Designing an antibody Fv against a Desulfomonile tiedjei response regulator

Target sequence: MSVILHVEDEHSVRLLYKEVFEELGYKVIQAVDAEEALKFLRGNRPDIIVLDLKMPGMGGKRFLDKFHKMNTKIPVVISTAYPYFQGDPTALKADAYVVKSGDMTELLDSIRNLLGKPD

Starting Fv sequences: VH: EVQLVESGGGLVQPGGSLRLSCVASGLTVSDYDMSWVRQAPGKGLEWVSAIRGSDGRTYYSDSVKGRFTISRDSSMNTLYLQMDSLRVEDTAVYFCARLAPISYLGGSVNMYTPDYWGQGTLVTVSS VL: QSVVTQPPSVSAAPGQKVTISCSGGSFNIAVRAISWYQQLPGTAPKLLIYDDNKRPSGIPDRFSGSKSGTSATLDITGLQTGDEADYYCGTYRPARNETVFGGGTKLTVL

Predicted starting complex, target first:
């Protein structure tokens, strides 16, 4: 059973995404911001991180910088409302970039591919 | 004006096969997510299958998975449902429908709803 | 096998108002778009309401939808004998591209 760390500040988005991931058989751990996500990562190792790039406080970009310094091999999928953060050098450190306004199938396909799971 | 017209229903014995067709006008079938929904006599609506417009990925309810195949033919502007290994509980009126996208939760997700429906075609599975 | 629940029937006199509920219980409809469908006897379903409270072109404003918490409602005012039909709420499961329907509510206009 693969574990997703989902980093998302909006409550309604966290609720819907958790239900969708659980329907597909994932275990989901959620963090409301980058600080909470980094605290989780100090003692735990998820199989994949789904990260919102725009969050209050530390923000998704600073999360990626700190996570990259941890030198782990956990894949990261950026899931964001903003289609052009891909030009940001920090965002280039993620393994996939998905715009939230699309079909969730793109996000779910990226997760499956990065985890090496069949359709 | 959008129209969806189903055909291919009829009487068939258990274990038999039928292919349903849904001919579209006023829309291009391959531009949209499309769905089959059925209704057993005196019962409610039950989702059967969907096909994603962008890449043709298919989805099935557990009750029909492995027995039914949804497909489309862009040249005929037609949606199909191939029904194999039919059972008595598959007896229903079968509707095709277009799935309209709804941007939801500030655009964080698309939700889909059937906005145009065909008139339905009756499938009766009986010995 | 419906994850959303509707009353099986409601009735009211012509000119009156009726309310039809749709409840998800543990299925979280608070974060999902709710639609409503009218099915007149012997006909296909027709979309009445989408995105919780929006009407497609051609649907009169005496049909209205709302959602609060884990419950959604369809209100029909100024009831007419032609409103006698089955009404379904519906929503969507993104993981399977699945349309979810309630069990339906039979409206009788007496």
């Amino acid at each position: 059973m693969s574990v997703i760390l989902h980093v998302e500040d909006e409550h309604s988005v966290r609720l819907l995404y958790k239900e969708v991931f659980e329907e597909l058989g994932y275990k989901v751990i959620q963090a409301v911001d980058a600080e909470e996500a980094l605290k989780f990562l100090r003692g735990n190792r998820p199989d994949i991180i789904v990260l919102d790039l725009k969050m209050p406080g530390m923000g998704g970009k600073r999360f990626l910088d700190k996570f990259h310094k941890m030198n782990t091999k956990i894949p990261v999928v950026i899931s964001t409302a903003y289609p052009y953060f891909q030009g940001d050098p920090t965002a280039l450190k993620a393994d996939a970039y998905v715009v939230k306004s699309g079909d969730m199938t793109e996000l779910l396909d990226s997760i499956r591919n990065l985890l090496g799971k069949p359709d | 004006e959008v129209q969806l017209v189903e055909s291919g229903g009829g009487l068939v014995q258990p274990g038999g096969s039928l292919r349903l067709s849904c001919v579209a006008s006023g829309l291009t079938v391959s531009d949209y997510d499309m769905s089959w929904v059925r209704q057993a006599p005196g019962k409610g609506l039950e989702w059967v299958s969907a096909i994603r417009g962008s890449d043709g990925r298919t989805y099935y309810s557990d009750s029909v998975k492995g027995r039914f195949t949804i497909s489309r033919d862009s040249s005929m502007n037609t949606l199909y449902l191939q029904m194999d290994s039919l059972r008595v509980e598959d007896t229903a009126v079968y509707f095709c429908a277009r799935l309209a996208p709804i941007s939801y939760l500030g655009g964080s997700v698309n939700m889909y709803t059937p906005d145009y429906w065909g008139q339905g075609t009756l499938v009766t599975v009986s010995s | 096998q419906s994850v959303v629940t509707q009353p099986p029937s409601v009735s009211a006199a012509p000119g009156q108002k009726v309310t039809i509920s749709c409840s998800g219980g543990s299925f979280n409809i608070a974060v999902r778009a709710i639609s409503w469908y009218q099915q007149l006897p012997g006909t296909a379903p027709k979309l009445l309401i989408y995105d919780d409270n929006k009407r497609p072109s051609g649907i009169p404003d005496r049909f209205s939808g709302s959602k609060s918490g884990t419950s959604a409602t369809l209100d029909i005012t100024g009831l007419q004998t032609g409103d006698e039909a089955d009404y379904y709420c519906g929503t969507y499961r993104p993981a399977r591209n699945e349309t979810v329907f309630g069990g339906g509510t039979k409206l009788t206009v007496l």

The target comes from a Desulfomonile tiedjei response regulator with CheY-like receiver, AAA-type ATPase and DNA-binding domains. Its site combines a hydrophobic helical face (Val13, Leu15, Leu16, Val20, Leu24), loops at Ala81 to Tyr82 and Lys100 to Met104, and acidic residues including Glu19, Glu23, Asp103 and Asp109.

Binder residues are marked HC (heavy chain) or LC (light chain) and numbered sequentially along each chain; unmarked residues are the target's. All structures and binding outcomes here are computed, not measured.

Round 1 tries HC Gly107Ala + HC Tyr112Glu, which ranks lower than the starting design. The original CDR-H3 residues only graze Lys100 and Asp103, respectively, and the variant has no reliable pose. A glutamate near Asp103 may be repelled, or alanine may restrict the loop. The start remains the current lead.

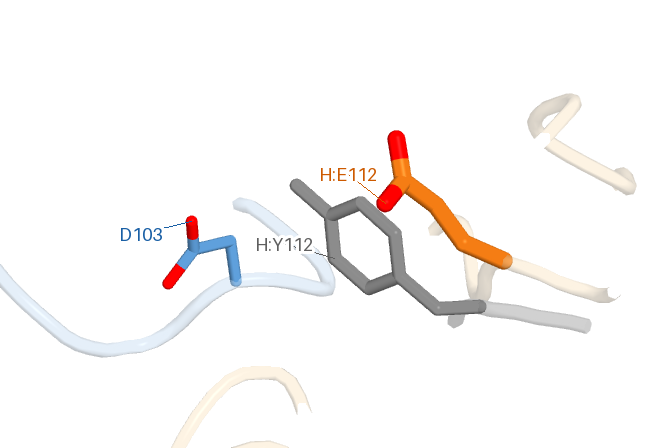
HC Tyr112Glu near Asp103, with the old side chain gray, the new one orange and the target blue. Dashes in these pictures mark polar contacts in a single prediction; a bond that most other predictions lack is treated as absent in the text.

In round 2, HC Ser108Asn + LC Asn28Ile is predicted to impair binding. The serine lies against Val13 and forms a backbone hydrogen bond with Tyr17, while LC Asn28 rests on Glu19. Isoleucine may suit that charged neighbor poorly, but the variant cannot be placed with confidence, and the pair is dropped.

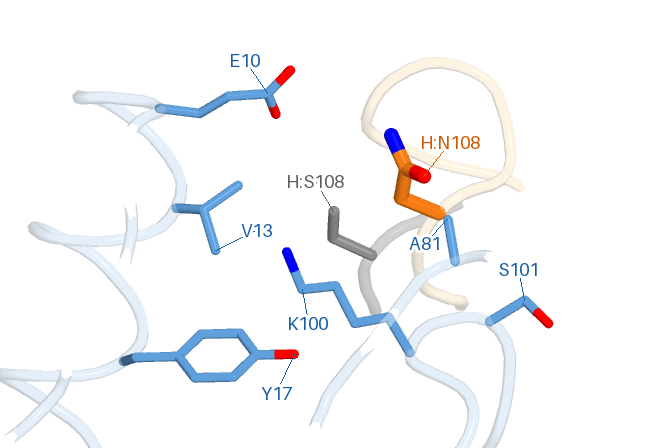
HC Ser108Asn, laid onto the earlier design's pose, near Glu10, Val13 and Tyr17.

Round 3 combines HC Leu105Trp + HC Tyr112Arg + LC Pro94Phe + LC Ala95Met and ranks far worse. In the current lead, HC Leu105 covers Ser12 and Val13, LC Pro94 sits against Val20 and Met104, and LC Ala95 meets Leu24. Larger side chains could crowd these spots, although there is no dependable pose to confirm it.

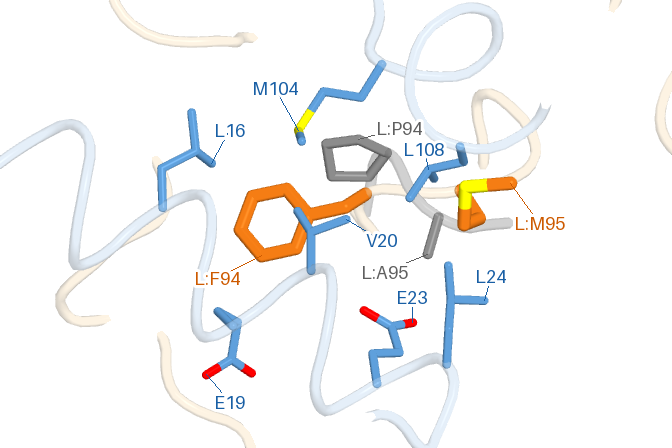
LC Pro94Phe + LC Ala95Met beside Val20, Leu24 and Met104.

With HC Ser108Arg + HC Tyr112Ile, round 4 is predicted to diminish binding sharply. A long, charged side chain replaces the small serine beside Val13, and the tyrosine that skims Asp103 is gone. The new geometry is uncertain, but adding positive charge is evidently no guarantee against this acidic site.

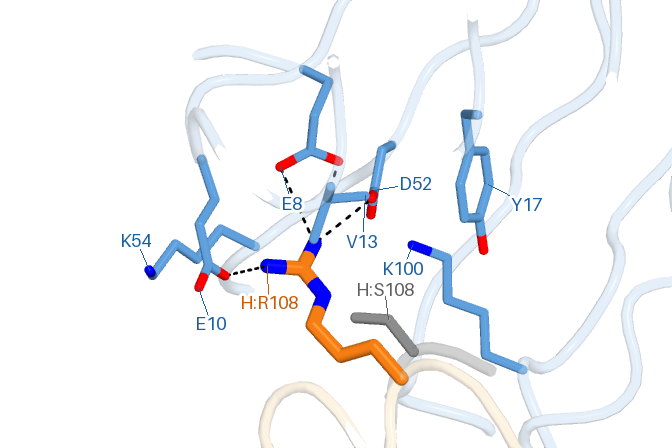
HC Ser108Arg among Glu10, Val13, Tyr17 and Lys100.

Round 5, HC Tyr59Ala + HC Ser108Gly + HC Asn110Leu + LC Ala95Met, ranks much lower. HC Tyr59 and HC Asn110 originally make only light contact, with Thr105 and the Ser101 to Asp103 stretch respectively. Glycine might loosen CDR-H3, or methionine might crowd Leu24; without a credible pose, the cause stays open.

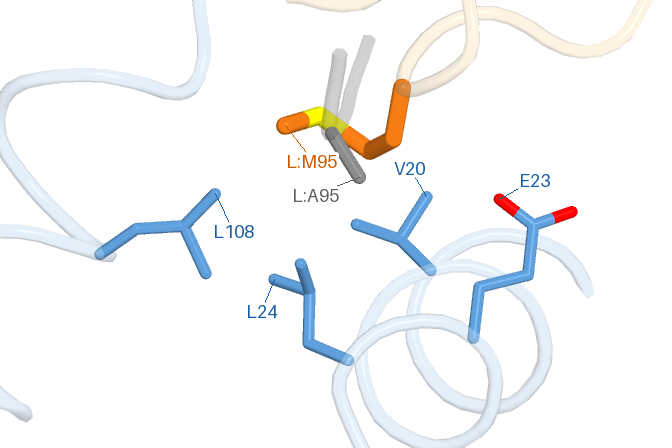
LC Ala95Met near Val20, Glu23, Leu24 and Leu108 of the target.

Round 6 brings HC Arg52Val + HC Leu105Ile + LC Pro94Asp, predicted to impair binding severely. Valine cannot reproduce the arginine's salt bridge to Asp103 or its hydrogen bond to Thr105, and aspartate puts a charge where proline meets hydrophobic Val20 and Met104. Either could explain why no clear pose emerges. The start is still the current lead.

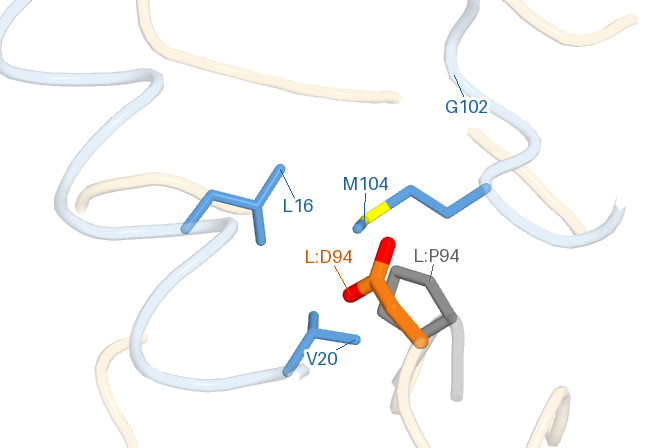
LC Pro94Asp with Leu16, Val20, Gly102 and Met104.

In round 7, HC Ser103Pro + HC Val109Ile + LC Tyr92His ranks far higher and becomes the current lead. Where HC Val109 lay against Leu16, the isoleucine lies against Lys100. LC His92 reaches Gly102, whereas the tyrosine had no lasting contact. Elsewhere, HC Tyr59 hydrogen-bonds to Asp103, LC Asn97 settles against that same residue, and like-charge encounters disappear (HC Asp33 with Asp103, HC Arg57 with Arg112), though LC Arg32 leaves Leu16.

The Fv seems to seat itself better on the target's loop. HC position 103 has no steady contact before or after, so proline may act by stiffening CDR-H3, but no single replacement can claim the gain.

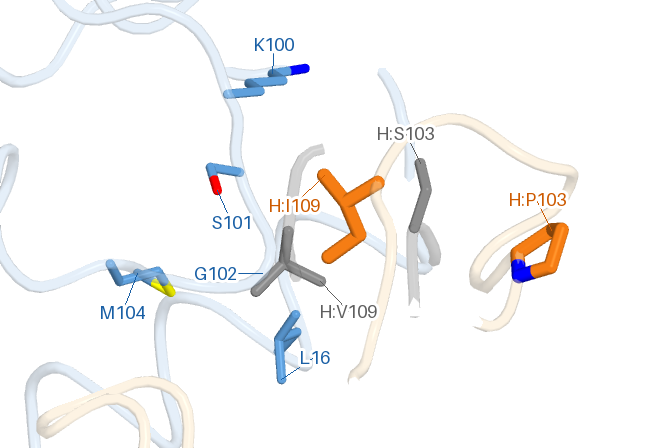
HC Val109Ile + HC Ser103Pro, shown with Leu16, Lys100, Ser101 and Gly102.

Round 8 introduces HC Gly107Leu + HC Ser108Leu + LC Asn28Lys + LC Arg96His and is predicted to boost binding. HC Leu107 meets Glu10, where glycine had no stable partner, and HC Leu108 trades the serine's hydrogen bond, by now to Glu10, for contact with Ala81. LC Lys28 stays against Glu19 and adds a backbone hydrogen bond, while LC His96 remains peripheral.

HC Tyr104, HC Met111 and LC Ala95 gain packing as HC Leu105 and HC Tyr112 lose it. Nonpolar bulk may suit HC position 108 better than the asparagine, arginine or glycine tried earlier, though none is tested alone. All four replacements carry forward.

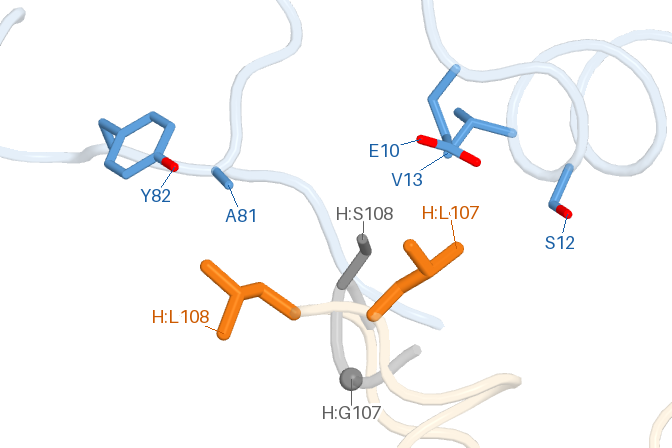
HC Ser108Leu + HC Gly107Leu near Glu10, Ala81 and Tyr82.

Round 9 tests HC Arg57Lys + HC Leu105Phe + LC Arg93Pro + LC Asn97Gln, which ranks far worse than the current lead. There, HC Arg57 and LC Arg93 form salt bridges with Asp109 and Glu23, and LC Asn97 hydrogen-bonds to Asp103. Proline removes a charge and constrains the backbone, while even conservative replacements alter reach. These are possible causes only, since the variant finds no convincing pose.

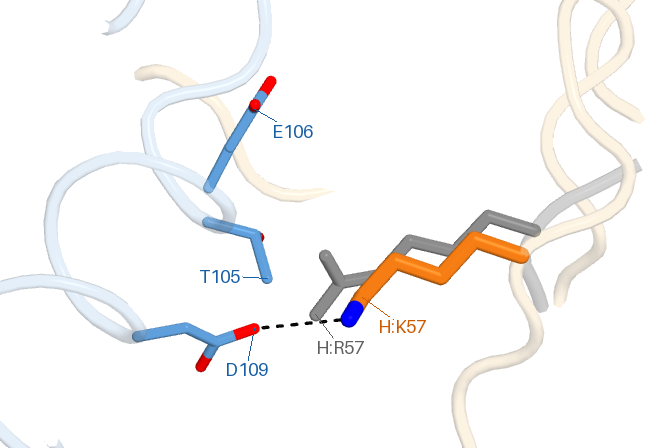
HC Arg57Lys beside Thr105, Glu106 and Asp109.

HC Asn110Asp + LC Lys28Asn + LC Val31Ile, in round 10, ranks lower. The backbone hydrogen bond from HC position 110 to Gly102 survives, and LC Ile31 adds contact with Leu16. However, LC Asn28 keeps only its backbone bond to Glu19, and HC Tyr104, HC Leu107 and HC Leu108 lose their packing. The CDR-H3 losses may outweigh the local gain, and the shift toward negative charge may also hurt.

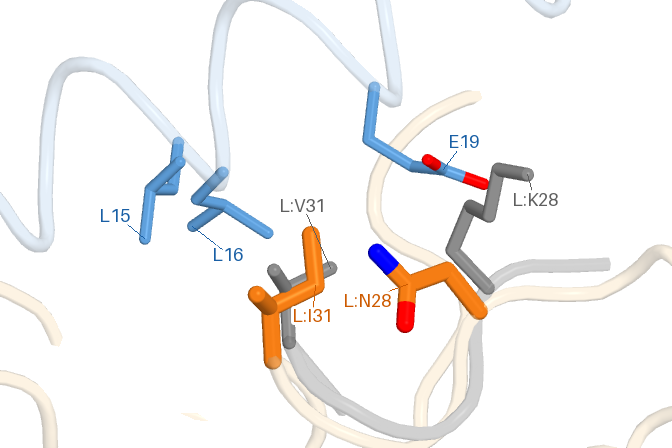
LC Val31Ile + LC Lys28Asn alongside Leu15, Leu16 and Glu19.

Round 11 pairs HC Arg52Gly + LC Pro94Thr and is predicted to diminish binding greatly. In the current lead, the arginine bridges to Asp103 and Glu106, while the proline nestles against Val20 and Met104 and shares a backbone hydrogen bond with the latter. No trustworthy pose remains, plausibly because charge pairing and loop rigidity are lost together.

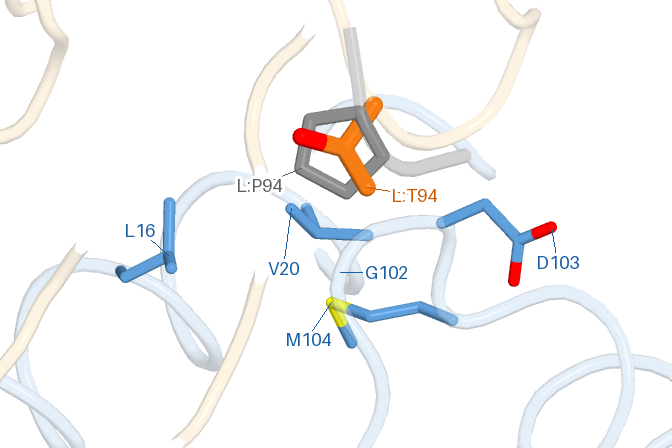
LC Pro94Thr near Val20, Gly102 and Met104.

In round 12, HC Arg57Asn + HC Tyr104Leu + HC Leu108Tyr ranks much worse. Asparagine gives up the salt bridge to Asp109, and HC Leu104 merely brushes Leu16, which the tyrosine covered. HC Tyr108 still meets Ala81, but HC Leu107 leaves Glu10, HC Met111 leaves Gly102 and LC Ala95 leaves Leu24. Lost charge pairing and looser packing probably both contribute, and the round 8 design stays.

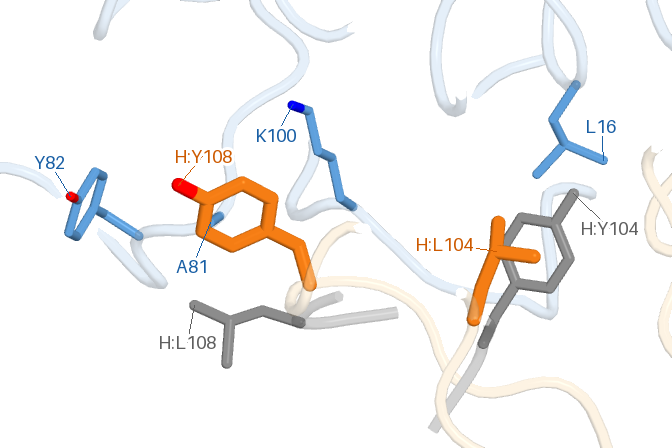
HC Leu108Tyr + HC Tyr104Leu with Leu16, Ala81, Tyr82 and Lys100.

Round 13, LC Asp52Asn + LC Thr99Trp, is predicted to improve binding and gives a new current lead. Neither position, in CDR-L2 and CDR-L3 respectively, contacts the target consistently before or after, and LC Lys28 loses its backbone hydrogen bond to Glu19. The contacts do not explain the gain; reduced negative charge or better internal loop support are possibilities.

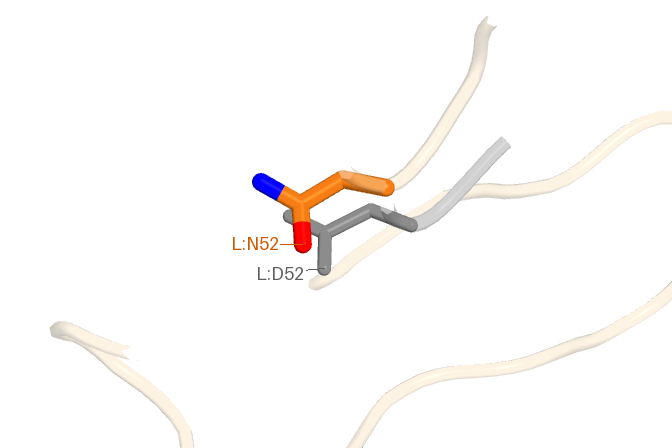
LC Asp52Asn, with no target residue close enough to draw.

Round 14 applies HC Arg52Tyr + HC Arg57Ser + LC Pro94Tyr + LC His96Phe and ranks far lower. It removes the arginines that pair with Asp103, Glu106 and Asp109, and puts a large ring where proline fits against Val20, Gly102 and Met104. Lost attraction and crowding are reasonable suspects, although the variant's placement is unresolved.

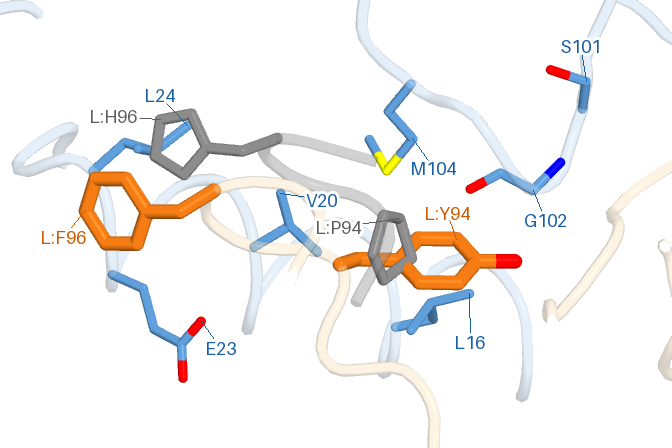
LC Pro94Tyr + LC His96Phe near Val20, Leu24, Gly102 and Met104.

The best design overall is that of round 13, which also carries the replacements from rounds 7 and 8 and ranks far higher than the start, with a confidently predicted interface.

Its sequences: VH: EVQLVESGGGLVQPGGSLRLSCVASGLTVSDYDMSWVRQAPGKGLEWVSAIRGSDGRTYYSDSVKGRFTISRDSSMNTLYLQMDSLRVEDTAVYFCARLAPIPYLGLLINMYTPDYWGQGTLVTVSS VL: QSVVTQPPSVSAAPGQKVTISCSGGSFKIAVRAISWYQQLPGTAPKLLIYDNNKRPSGIPDRFSGSKSGTSATLDITGLQTGDEADYYCGTHRPAHNEWVFGGGTKLTVL

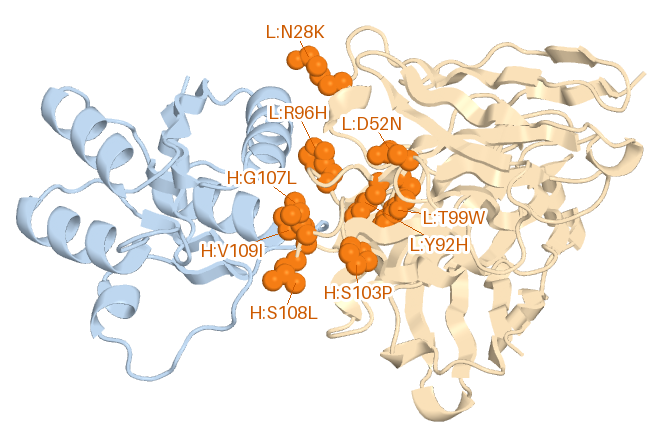
The whole final complex, with the target pale blue, the binder pale orange and side chains that differ from the start as orange spheres.

For this target, the predictions favor well-placed positive charges around a nonpolar center. HC Arg52 and HC Arg57 pair with Asp103, Glu106 and Asp109, while LC Lys28, LC Arg32 and LC Arg93 pair with Glu19 and Glu23. The helical face takes compact side chains at LC Val31, LC Pro94 and LC Ala95, with larger HC Tyr104 and HC Met111 over Leu16. Aliphatic residues at HC positions 107 to 109 cover Glu10, Ala81, Tyr82 and Lys100. The target's Gly102 meets LC His92 and the backbone of HC Asn110, and Asp103 takes hydrogen bonds from HC Tyr59 and LC Asn97.

The predictions disfavor designs that remove the salt-bridging arginines, replace LC Pro94, enlarge LC Ala95 or loosen CDR-H3 packing. Because every round changes several residues, these preferences are inferred from combinations.